Antibody variants against a Megamimivirinae SUI1 homolog

The target is the protein translation factor SUI1 homolog from Megamimivirinae.

Target sequence: MLNRIIYDPFNDGLDTEQHFEKIHIKTKQRTKTKSITIIENIPEKIDLKLFLKKLKYTFHCSGSIQQNYDDDSKFIQLSGDHRELVKNFLIKNSIVKESNIVMHGY

Starting antibody Fv, numbered sequentially along each chain: VH: QVQLVQSGAEVKKPGASVKVSCKASGYTFTSFPIHWVRQAPGQGLEWMGYIVPKKGKTKYNEKFRGKATMTSDTSASTAYMELSSLRSDDTAVYYCARIQEGTNLFEYWGQGTTVTVSS VL: DIVMTQSPSTLSASVGDRVTITCKASQDISENLAWYQQKPGKAPKLLISDADDLESGVPSRFSGSGSGTEFTLTISSLQPDDFATYFCQQSNEIPLTFGQGTKLEIK

Here is the predicted structure of the unmutated complex.
């Protein structure tokens, strides 16, 4: 039984269309004078410890790998507002395409 | 004003269990986890774990897995920690605590509950 | 687990003294370190976050510094209200861990 559904080229569009859950980059104000940058939905292929280390070195800031209390998903938190710098770092190093980055305001 | 008010001191015999309560007020109870930290006499602080009241999800420091059971009652804005099979080395002050938003730092603490286990 | 080691364990000092308490982490925690003050019979009180950020309402005589693995808490002019036990805590990863404490006593 040769079936287009099993080897259907038209179904191939599902894999090429969404593939990458978008990385979210946002800021949150911790105090009146201090903000933080939050990076969520980082692809599993990325080594979080190494990525965090590179971000801290590159941006001269502190940071940590945090775990969402609701579902144990991990995210990176950096001191200060580095939203644009993180976006540019991801694009420059070809880690993700700009279309797969969602920037959030303050 | 965020407040955490704990149940009173307990004296127990080895082998018994005890359930400590932590009533929260001044914030939306389901928006933050409740952590538990213990302090044995003359000792430092040990993180025991947390509960997320919204779904009842828990995370335990492995040292206390099987010893501590964390629960909550969202209708009462109250978290609980039960210690089972008590031994004399479970004698400590037990604190509930809530993090400062966006951190893993404890800005708000209960007054502590002294649990004494003696024969 | 990240081990936090404080020194000294006990520190005797007089009102007006400048005192320094150190905290060492067993691995790089960047600036993810807090300091707490605890008085007898009381819960700990958060003094400093992110190694050097004074919490609201904490007197300016308290200061923190350090990054990576070595951190200090300094009280520039000791007051009677400052005699207490001080703990550091790393916030870099779970399990959260505390230093063993430094008891600051009146001389």
């Amino acid at each position: 039984m040769l079936n287009r559904i099993i080897y259907d080229p038209f179904n191939d569009g599902l894999d090429t269309e969404q593939h990458f859950e978008k990385i979210h980059i946002k800021t949150k104000q911790r105090t009146k004078t201090k903000s933080i940058t939050i990076i969520e939905n980082i692809p599993e292929k990325i080594d979080l410890k190494l990525f965090l280390k590179k971000l801290k070195y590159t941006f001269h800031c502190s940071g940590s790998i945090q775990q969402n209390y609701d579902d144990d998903s991990k995210f990176i938190q950096l001191s200060g507002d580095h939203r644009e710098l993180v976006k540019n770092f991801l694009i420059k190093n070809s880690i993700v395409k700009e279309s797969n980055i969602v920037m959030h305001g303050y | 004003q965020v407040q955490l008010v704990q149940s009173g001191a307990e004296v127990k015999k080895p082998g018994a269990s005890v359930k400590v309560s932590c009533k929260a007020s001044g914030y939306t109870f389901t928006s933050f986890p409740i952590h538990w930290v213990r302090q044995a006499p003359g000792q430092g602080l040990e993180w025991m774990g947390y509960i997320v009241p919204k779904k009842g999800k828990t995370k335990y420091n492995e040292k206390f897995r099987g010893k501590a059971t964390m629960t909550s009652d969202t209708s009462a804005s109250t978290a609980y920690m039960e210690l089972s099979s008590l031994r004399s080395d479970d004698t400590a002050v037990y604190y509930c605590a809530r993090i400062q938003e966006g951190t893993n730092l404890f800005e708000y603490w209960g007054q502590g509950t002294t649990v004494t286990v003696s024969s | 687990d990240i081990v936090m080691t404080q020194s000294p364990s006990t520190l005797s000092a007089s009102v007006g003294d400048r005192v320094t308490i150190t905290c060492k982490a067993s691995q790089d925690i960047s600036e993810n370190l807090a300091w707490y003050q605890q008085k007898p019979g009381k819960a700990p009180k958060l003094l400093i976050s992110d190694a050097d950020d004074l919490e609201s309402g904490v007197p300016s005589r308290f200061s923190g510094s350090g990054s990576g693995t070595e951190f200090t808490l300094t009280i520039s002019s000791l007051q009677p209200d400052d005699f207490a036990t001080y703990f550091c805590q790393q916030s870099n990863e779970i399990p959260l861990t505390f230093g063993q404490g430094t008891k600051l006593e009146i001389k």

All structures and binding effects described here are computed predictions, not measurements.

What happens when heavy K57N, heavy T103E and light S30Y are made together? Heavy K57 hydrogen-bonds to the target's Y69 backbone, touches its D70 and salt-bridges its D72. Heavy T103 rests on target R30, and light S30 grazes target K56, S62 and G63. Predicted binding is weaker, so the starting design remains the incumbent, the best so far. The variant has no reliable pose. Losing the lysine's charge pair may contribute, but no swap is isolated.

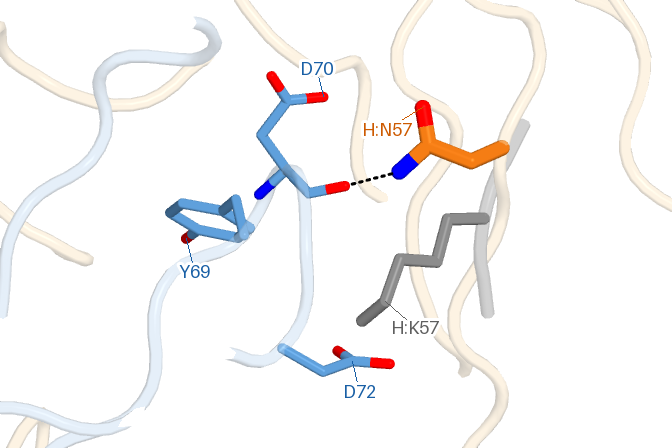
Heavy K57N is shown with the old side chain gray, the new one orange, and target Y69, D70 and D72 blue. Dashes in these pictures mark polar contacts in a single prediction; the text goes by what most predictions agree on, which may be fewer bonds.

Heavy Y50 lies against target Y69, so what does heavy Y50V do? It weakens predicted binding and is dropped. No dependable pose emerges, but valine is probably too short to replace the ring against the target's tyrosine.

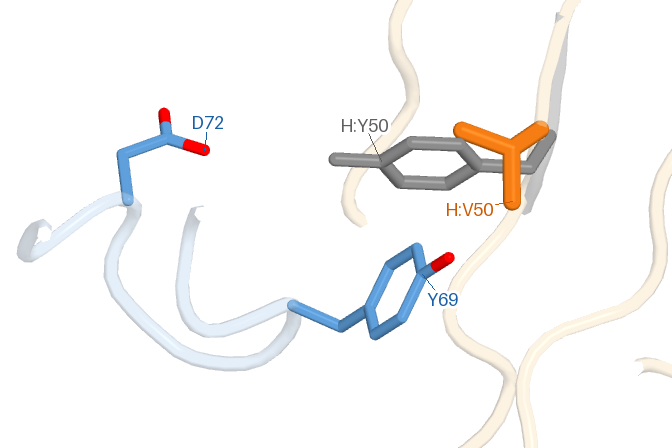
Heavy Y50V is overlaid on the earlier design's pose near target Y69 and D72.

How do heavy V52Y, light D53E and light N92T fare? Heavy V52 touches target Y69, light D53 salt-bridges target K34, and light N92 brushes target S64 and I65. Predicted binding is about the same, and the incumbent stays. Heavy Y52 reaches target Y69 and D70, while heavy K57 loses its D70 contact. Light E53 keeps the salt bridge and meets target T31, and light T92 rests on target S64. Gains and losses may roughly cancel.

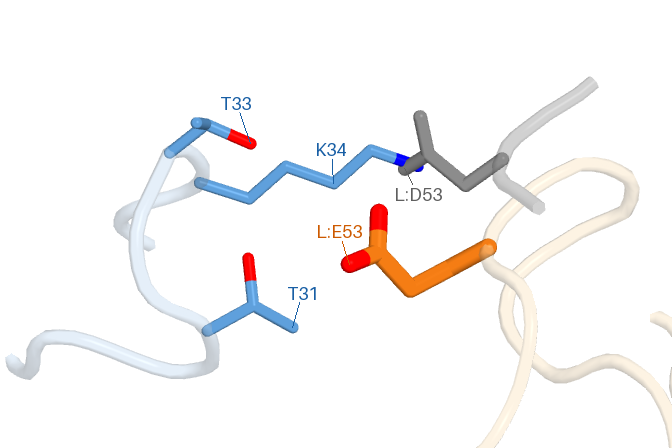
Light D53E appears beside target T31, T33 and K34.

What follows from heavy G102Y, light S49I and light D52S? In CDR-H3, the backbone of heavy G102 hydrogen-bonds to target Q77. Light S49, in the framework, has no steady contact, and light D52 skims target K34. Predicted binding is stronger, and all three swaps enter the incumbent. In a shifted pose, heavy Y102 hydrogen-bonds to target K26 and lies across target K26, K28, I36, I38 and F75. Light I49 grazes target R30, and light S52 has no lasting contact. Heavy Q100 and the heavy E101 backbone gain hydrogen bonds to target R30, while light D50 loses its salt bridge there. A ring covering nonpolar strand surface plausibly explains the gain, though this step cannot separate the swaps.

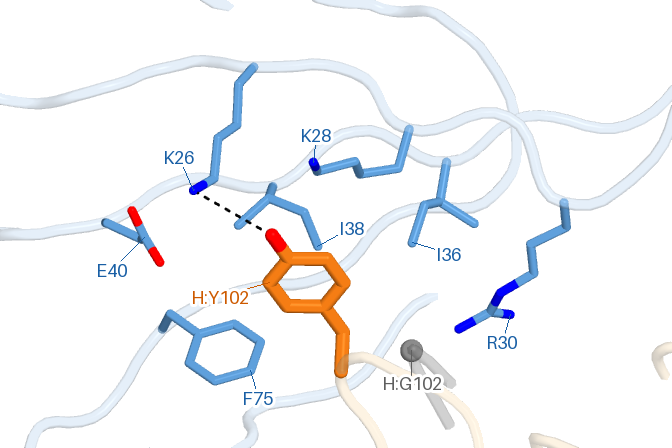
Heavy G102Y is drawn among target K26, K28, I36, I38 and F75.

What about heavy H35I, heavy N104T and light I49E? Heavy H35 and N104 both hydrogen-bond to target Y69, and light I49 just reaches target R30. The set is rejected, with much weaker predicted binding. The variant cannot be placed reliably, but disturbing the polar partners of target Y69 is a reasonable suspect.

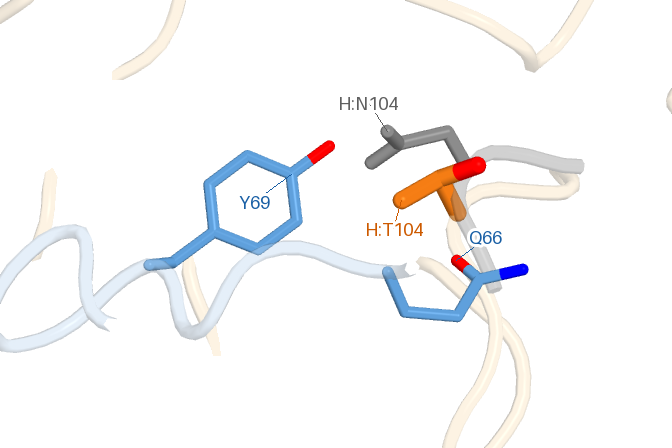
Heavy N104T is shown near target Q66 and Y69.

Where do heavy Y50I, heavy T103Y and light D50H lead? Heavy Y50 presses on target Y69, heavy T103 lightly touches target R30, Q66, Y69 and Q77, and light D50 skirts target S62 to S64 and Q77. They lead to far weaker predicted binding, and the incumbent stands. With the pose uncertain, the lost ring at heavy 50 and crowding at heavy 103 are only possible causes.

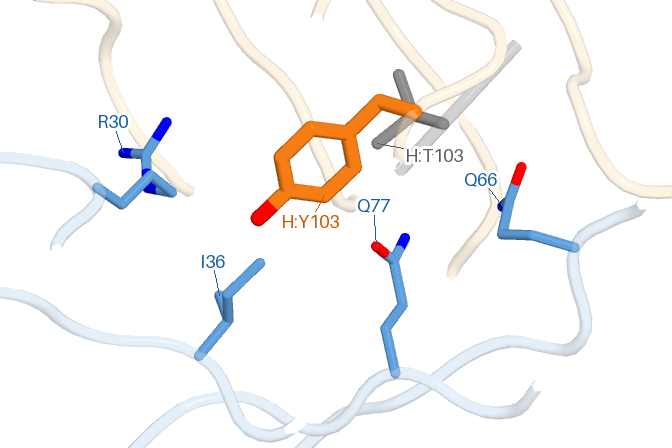
Heavy T103Y appears with target R30, I36, Q66 and Q77.

Heavy P33 in CDR-H1 sits against target Y69, so how does heavy P33I compare? Predicted binding is much weaker, and proline stays. There is no trustworthy pose to inspect. Both residues are nonpolar, which suggests that proline's compact shape or its restraint on the loop is what matters.

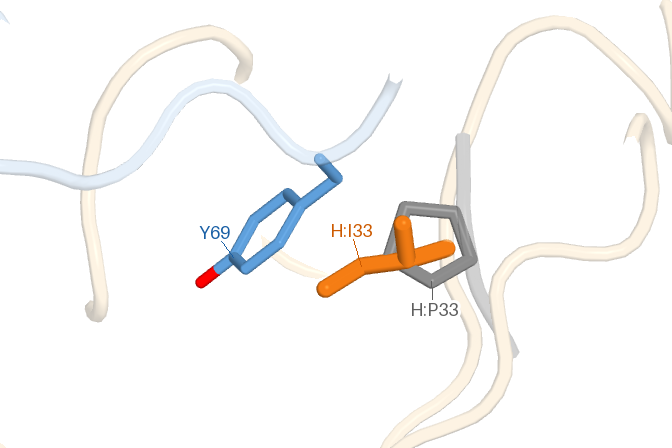
Heavy P33I is drawn next to target Y69.

What does heavy Y50F do by removing the hydroxyl from a ring that meets target Y69? It leaves predicted binding essentially unchanged and is not adopted. Heavy F50 still rests on target Y69. Set beside the valine result, this implies that the ring matters more than its hydroxyl.

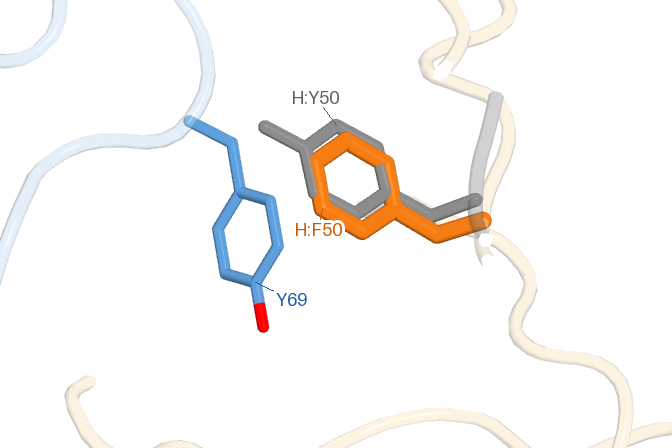
Heavy Y50F is shown beside target Y69.

Heavy T103 makes only glancing contact with target R30, Q66, Y69 and Q77, so what comes of heavy T103I? Weaker predicted binding keeps threonine in place. Heavy I103 settles against target R30 and Q77, and some hydrogen bonds appear elsewhere. However, heavy Q100 and E101 lose contacts with target R30, and light E31 loses a salt bridge to target K56. Closer local packing seems to come at the expense of other interactions.

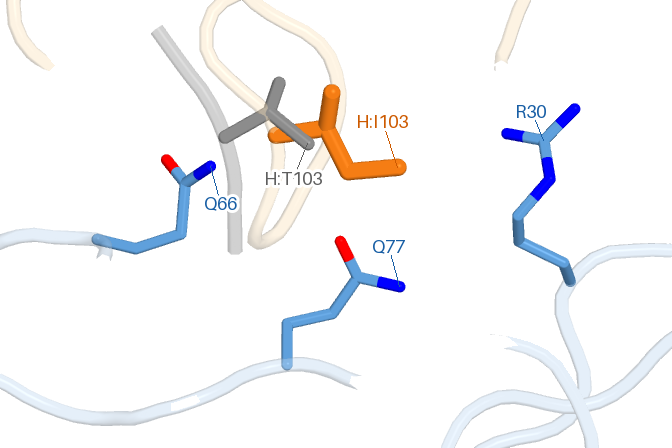
Heavy T103I appears among target R30, Q66 and Q77.

Heavy P33, H35 and I99 all contact target Y69, so what is the effect of combining heavy P33V, H35I and I99Y? Predicted binding is far weaker, and none is kept. No pose is convincing. The swaps probably deform the pocket around target Y69, removing histidine's hydrogen bond while adding bulk.

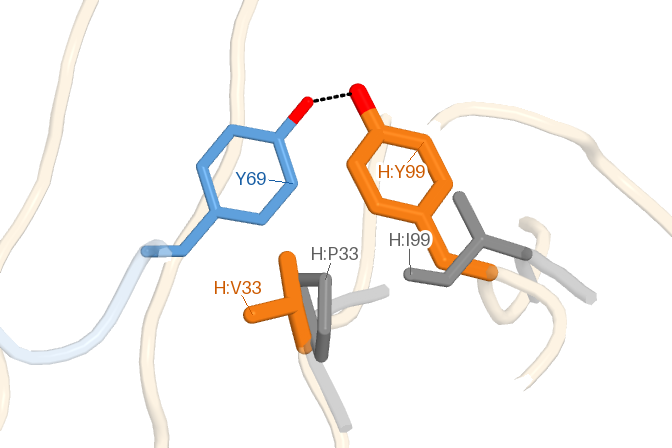
Heavy I99Y and P33V are drawn with target Y69.

How does the design respond to heavy Q100T, light N32D and light S56F? Heavy Q100 hydrogen-bonds to target R30, light N32 brushes target S64, and light S56 grazes target T31 and K34. With predicted binding weaker, the incumbent holds. The new contacts are uncertain, although threonine may be too short to reach target R30 as glutamine does.

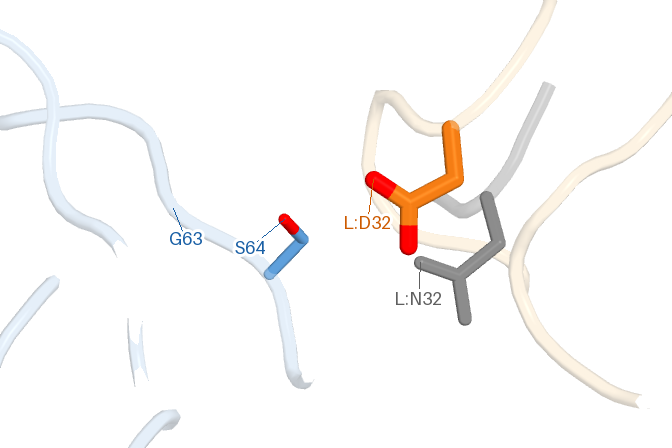
Light N32D is shown near target G63 and S64.

What results from heavy Y50W, heavy Y102L and light S56Q? Heavy Y50 meets target Y69, heavy Y102 covers the patch around target I36 and I38, and light S56 skims target T31 and K34. The result is much weaker predicted binding, and the swaps are discarded. No reliable pose is available. Tryptophan might overfill its site, or leucine might cover the patch poorly.

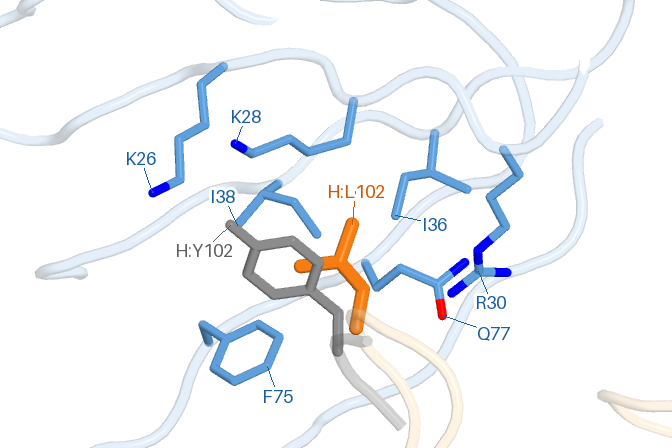
Heavy Y102L is overlaid on the earlier design's pose near target K26, K28, I36, I38 and F75.

What if the swaps are heavy P33Y, heavy I99P and light D50G? Both heavy residues flank target Y69, while light D50 faintly contacts target S62 to S64 and Q77. The incumbent is retained, since predicted binding is far weaker. The variant has no settled placement. A large ring at heavy 33 and a backbone constraint at heavy 99 could each distort the pocket.

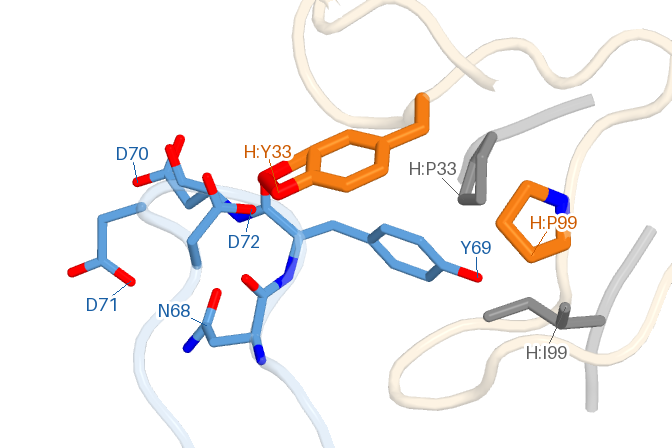
Heavy P33Y and I99P appear alongside target N68 through D72.

Light S91 in CDR-L3 has no steady target contact, so what does light S91G do? It makes predicted binding stronger and joins the incumbent. The pose shifts, and light G91 just reaches target Q66. Heavy N104 gains a hydrogen bond to target Q66, and light D53 leans on target K34. Meanwhile, heavy Q100 and E101 lose their hydrogen bonds to target R30, and heavy Y102 leaves target F75. The benefit looks indirect, perhaps from extra room or flexibility that lets the loops resettle.

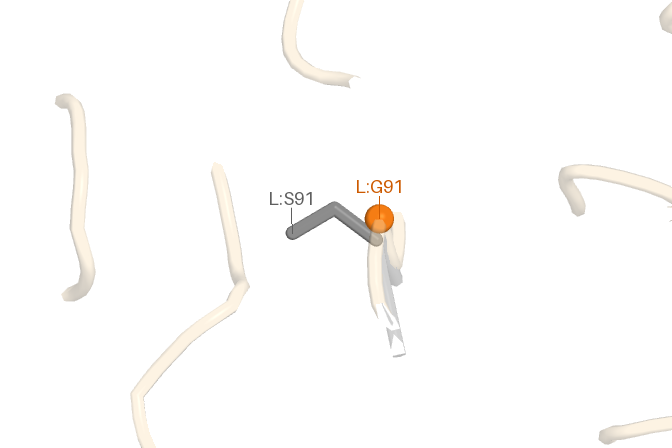
Light S91G is shown with the earlier binder overlaid on the variant's pose and no target residue near enough to draw.

How do heavy V52N, Y102G and N104H work out together? Heavy V52 touches target Y69, heavy Y102 covers target K28, I36 and I38, and heavy N104 hydrogen-bonds to target Q66 and Y69. Predicted binding comes out weaker, so none carries forward. Heavy N52 hydrogen-bonds to target D70, heavy H104 keeps asparagine's partners, and salt bridges form elsewhere. Heavy G102 retains only a backbone hydrogen bond to target R30. The added polar contacts may not compensate for the lost packing.

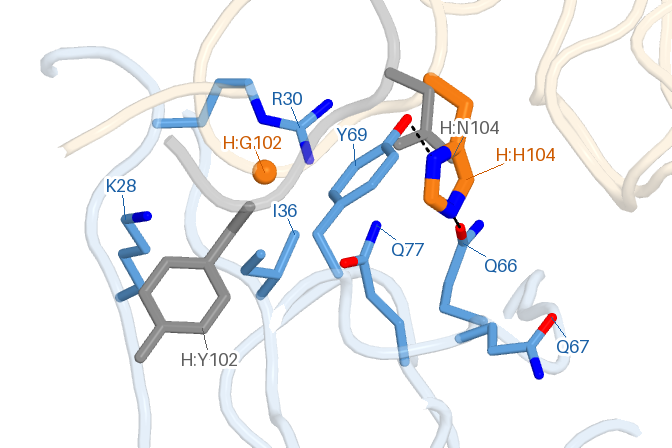
Heavy Y102G and N104H are drawn with target K28, R30, I36, Q66 and Y69.

What changes with heavy Q100P, heavy Y102F and light E31D? Heavy Q100 grazes target R30, heavy Y102 covers its patch and bonds to that arginine through the backbone, and light E31 brushes target K34, S62 and S79. This step gives weaker predicted binding and is set aside. Heavy F102 keeps the packing and light D31 salt-bridges target K34, but heavy P100 has no steady contact and heavy N104 loses its bond to target Q66. Proline may reshape CDR-H3, though the missing hydroxyl could also matter.

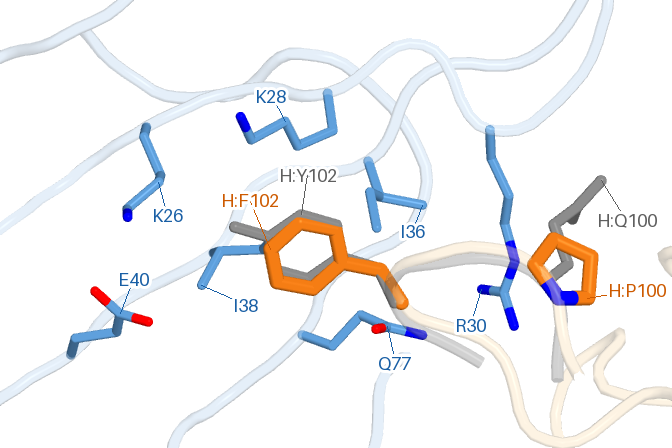
Heavy Y102F and Q100P appear near target K28, R30, I36 and I38.

Where do heavy Y50F, heavy Y102W and light N92D leave the design? Heavy Y50 rests on target Y69, heavy Y102 lies over target K28, I36 and I38, and light N92 skims target S64 to Q66. Predicted binding is weaker, and the incumbent is unchanged. Heavy F50 keeps its contact, heavy W102 extends to target R30 and F75, and light D92 remains peripheral. These contacts do not explain the decline.

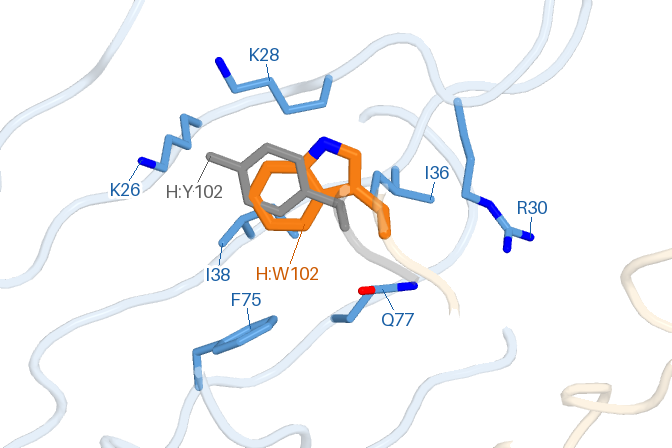
Heavy Y102W is shown among target K28, R30, I36, I38 and F75.

Light I49 now has no steady target contact, so what happens with light I49S, a return to the starting residue? Predicted binding is much stronger, and the variant becomes the incumbent. Light S49 only grazes target R30, but heavy Q100 regains its hydrogen bond to that arginine, and light E31 gains one to target S62. A small polar residue probably suits the arginine's surroundings better. This also suggests that light S49I was carried along earlier by the swaps made with it.

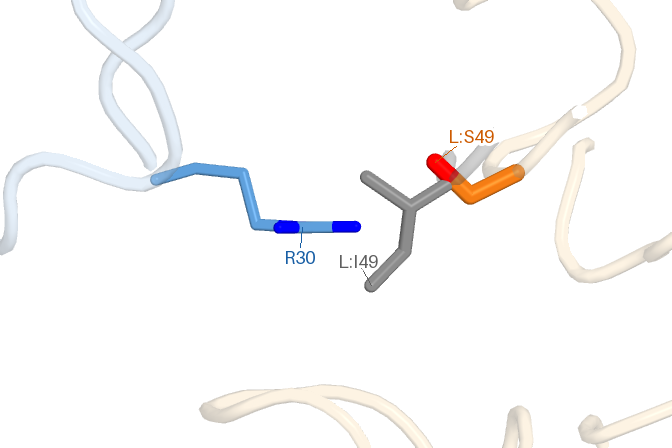
Light I49S is drawn beside target R30.

The best design overall carries heavy G102Y, light D52S and light S91G, and its predicted binding is much stronger than that of the starting design.

Final sequence: VH: QVQLVQSGAEVKKPGASVKVSCKASGYTFTSFPIHWVRQAPGQGLEWMGYIVPKKGKTKYNEKFRGKATMTSDTSASTAYMELSSLRSDDTAVYYCARIQEYTNLFEYWGQGTTVTVSS VL: DIVMTQSPSTLSASVGDRVTITCKASQDISENLAWYQQKPGKAPKLLISDASDLESGVPSRFSGSGSGTEFTLTISSLQPDDFATYFCQQGNEIPLTFGQGTKLEIK

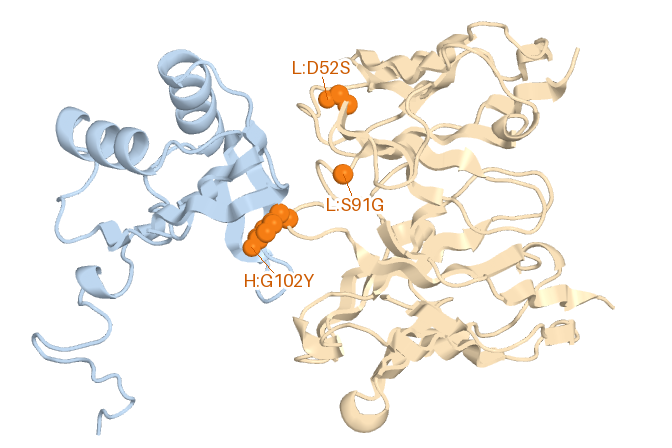
The whole final complex is shown with the target pale blue, the binder pale orange, and side chains that differ from the start as orange spheres.

The predictions favor a close-fitting pocket for the target's loop residue Y69, built from heavy P33, H35, Y50, V52, I99 and N104. It does best with proline at heavy 33 and tyrosine or phenylalanine at heavy 50. Combined swaps also point to keeping isoleucine at heavy 99 and hydrogen-bonding side chains at heavy 35 and 104. At the rim, positive heavy K57 and K59 pair with target D72.

Along the target's strands, the favored design lays heavy Y102 over target K28, I36 and I38, although that tyrosine is never tested alone. Heavy Q100 and T103 and acidic light D50 meet target R30, acidic light D53 pairs with target K34, and light E31 and N32 hydrogen-bond to target S62 and S64, respectively. Serine at light 49 and glycine at light 91 are preferred despite little direct contact. The predictions argue against reshaping the pocket for target Y69, placing isoleucine at heavy 103 or light 49, or assuming that more contacts make a better design.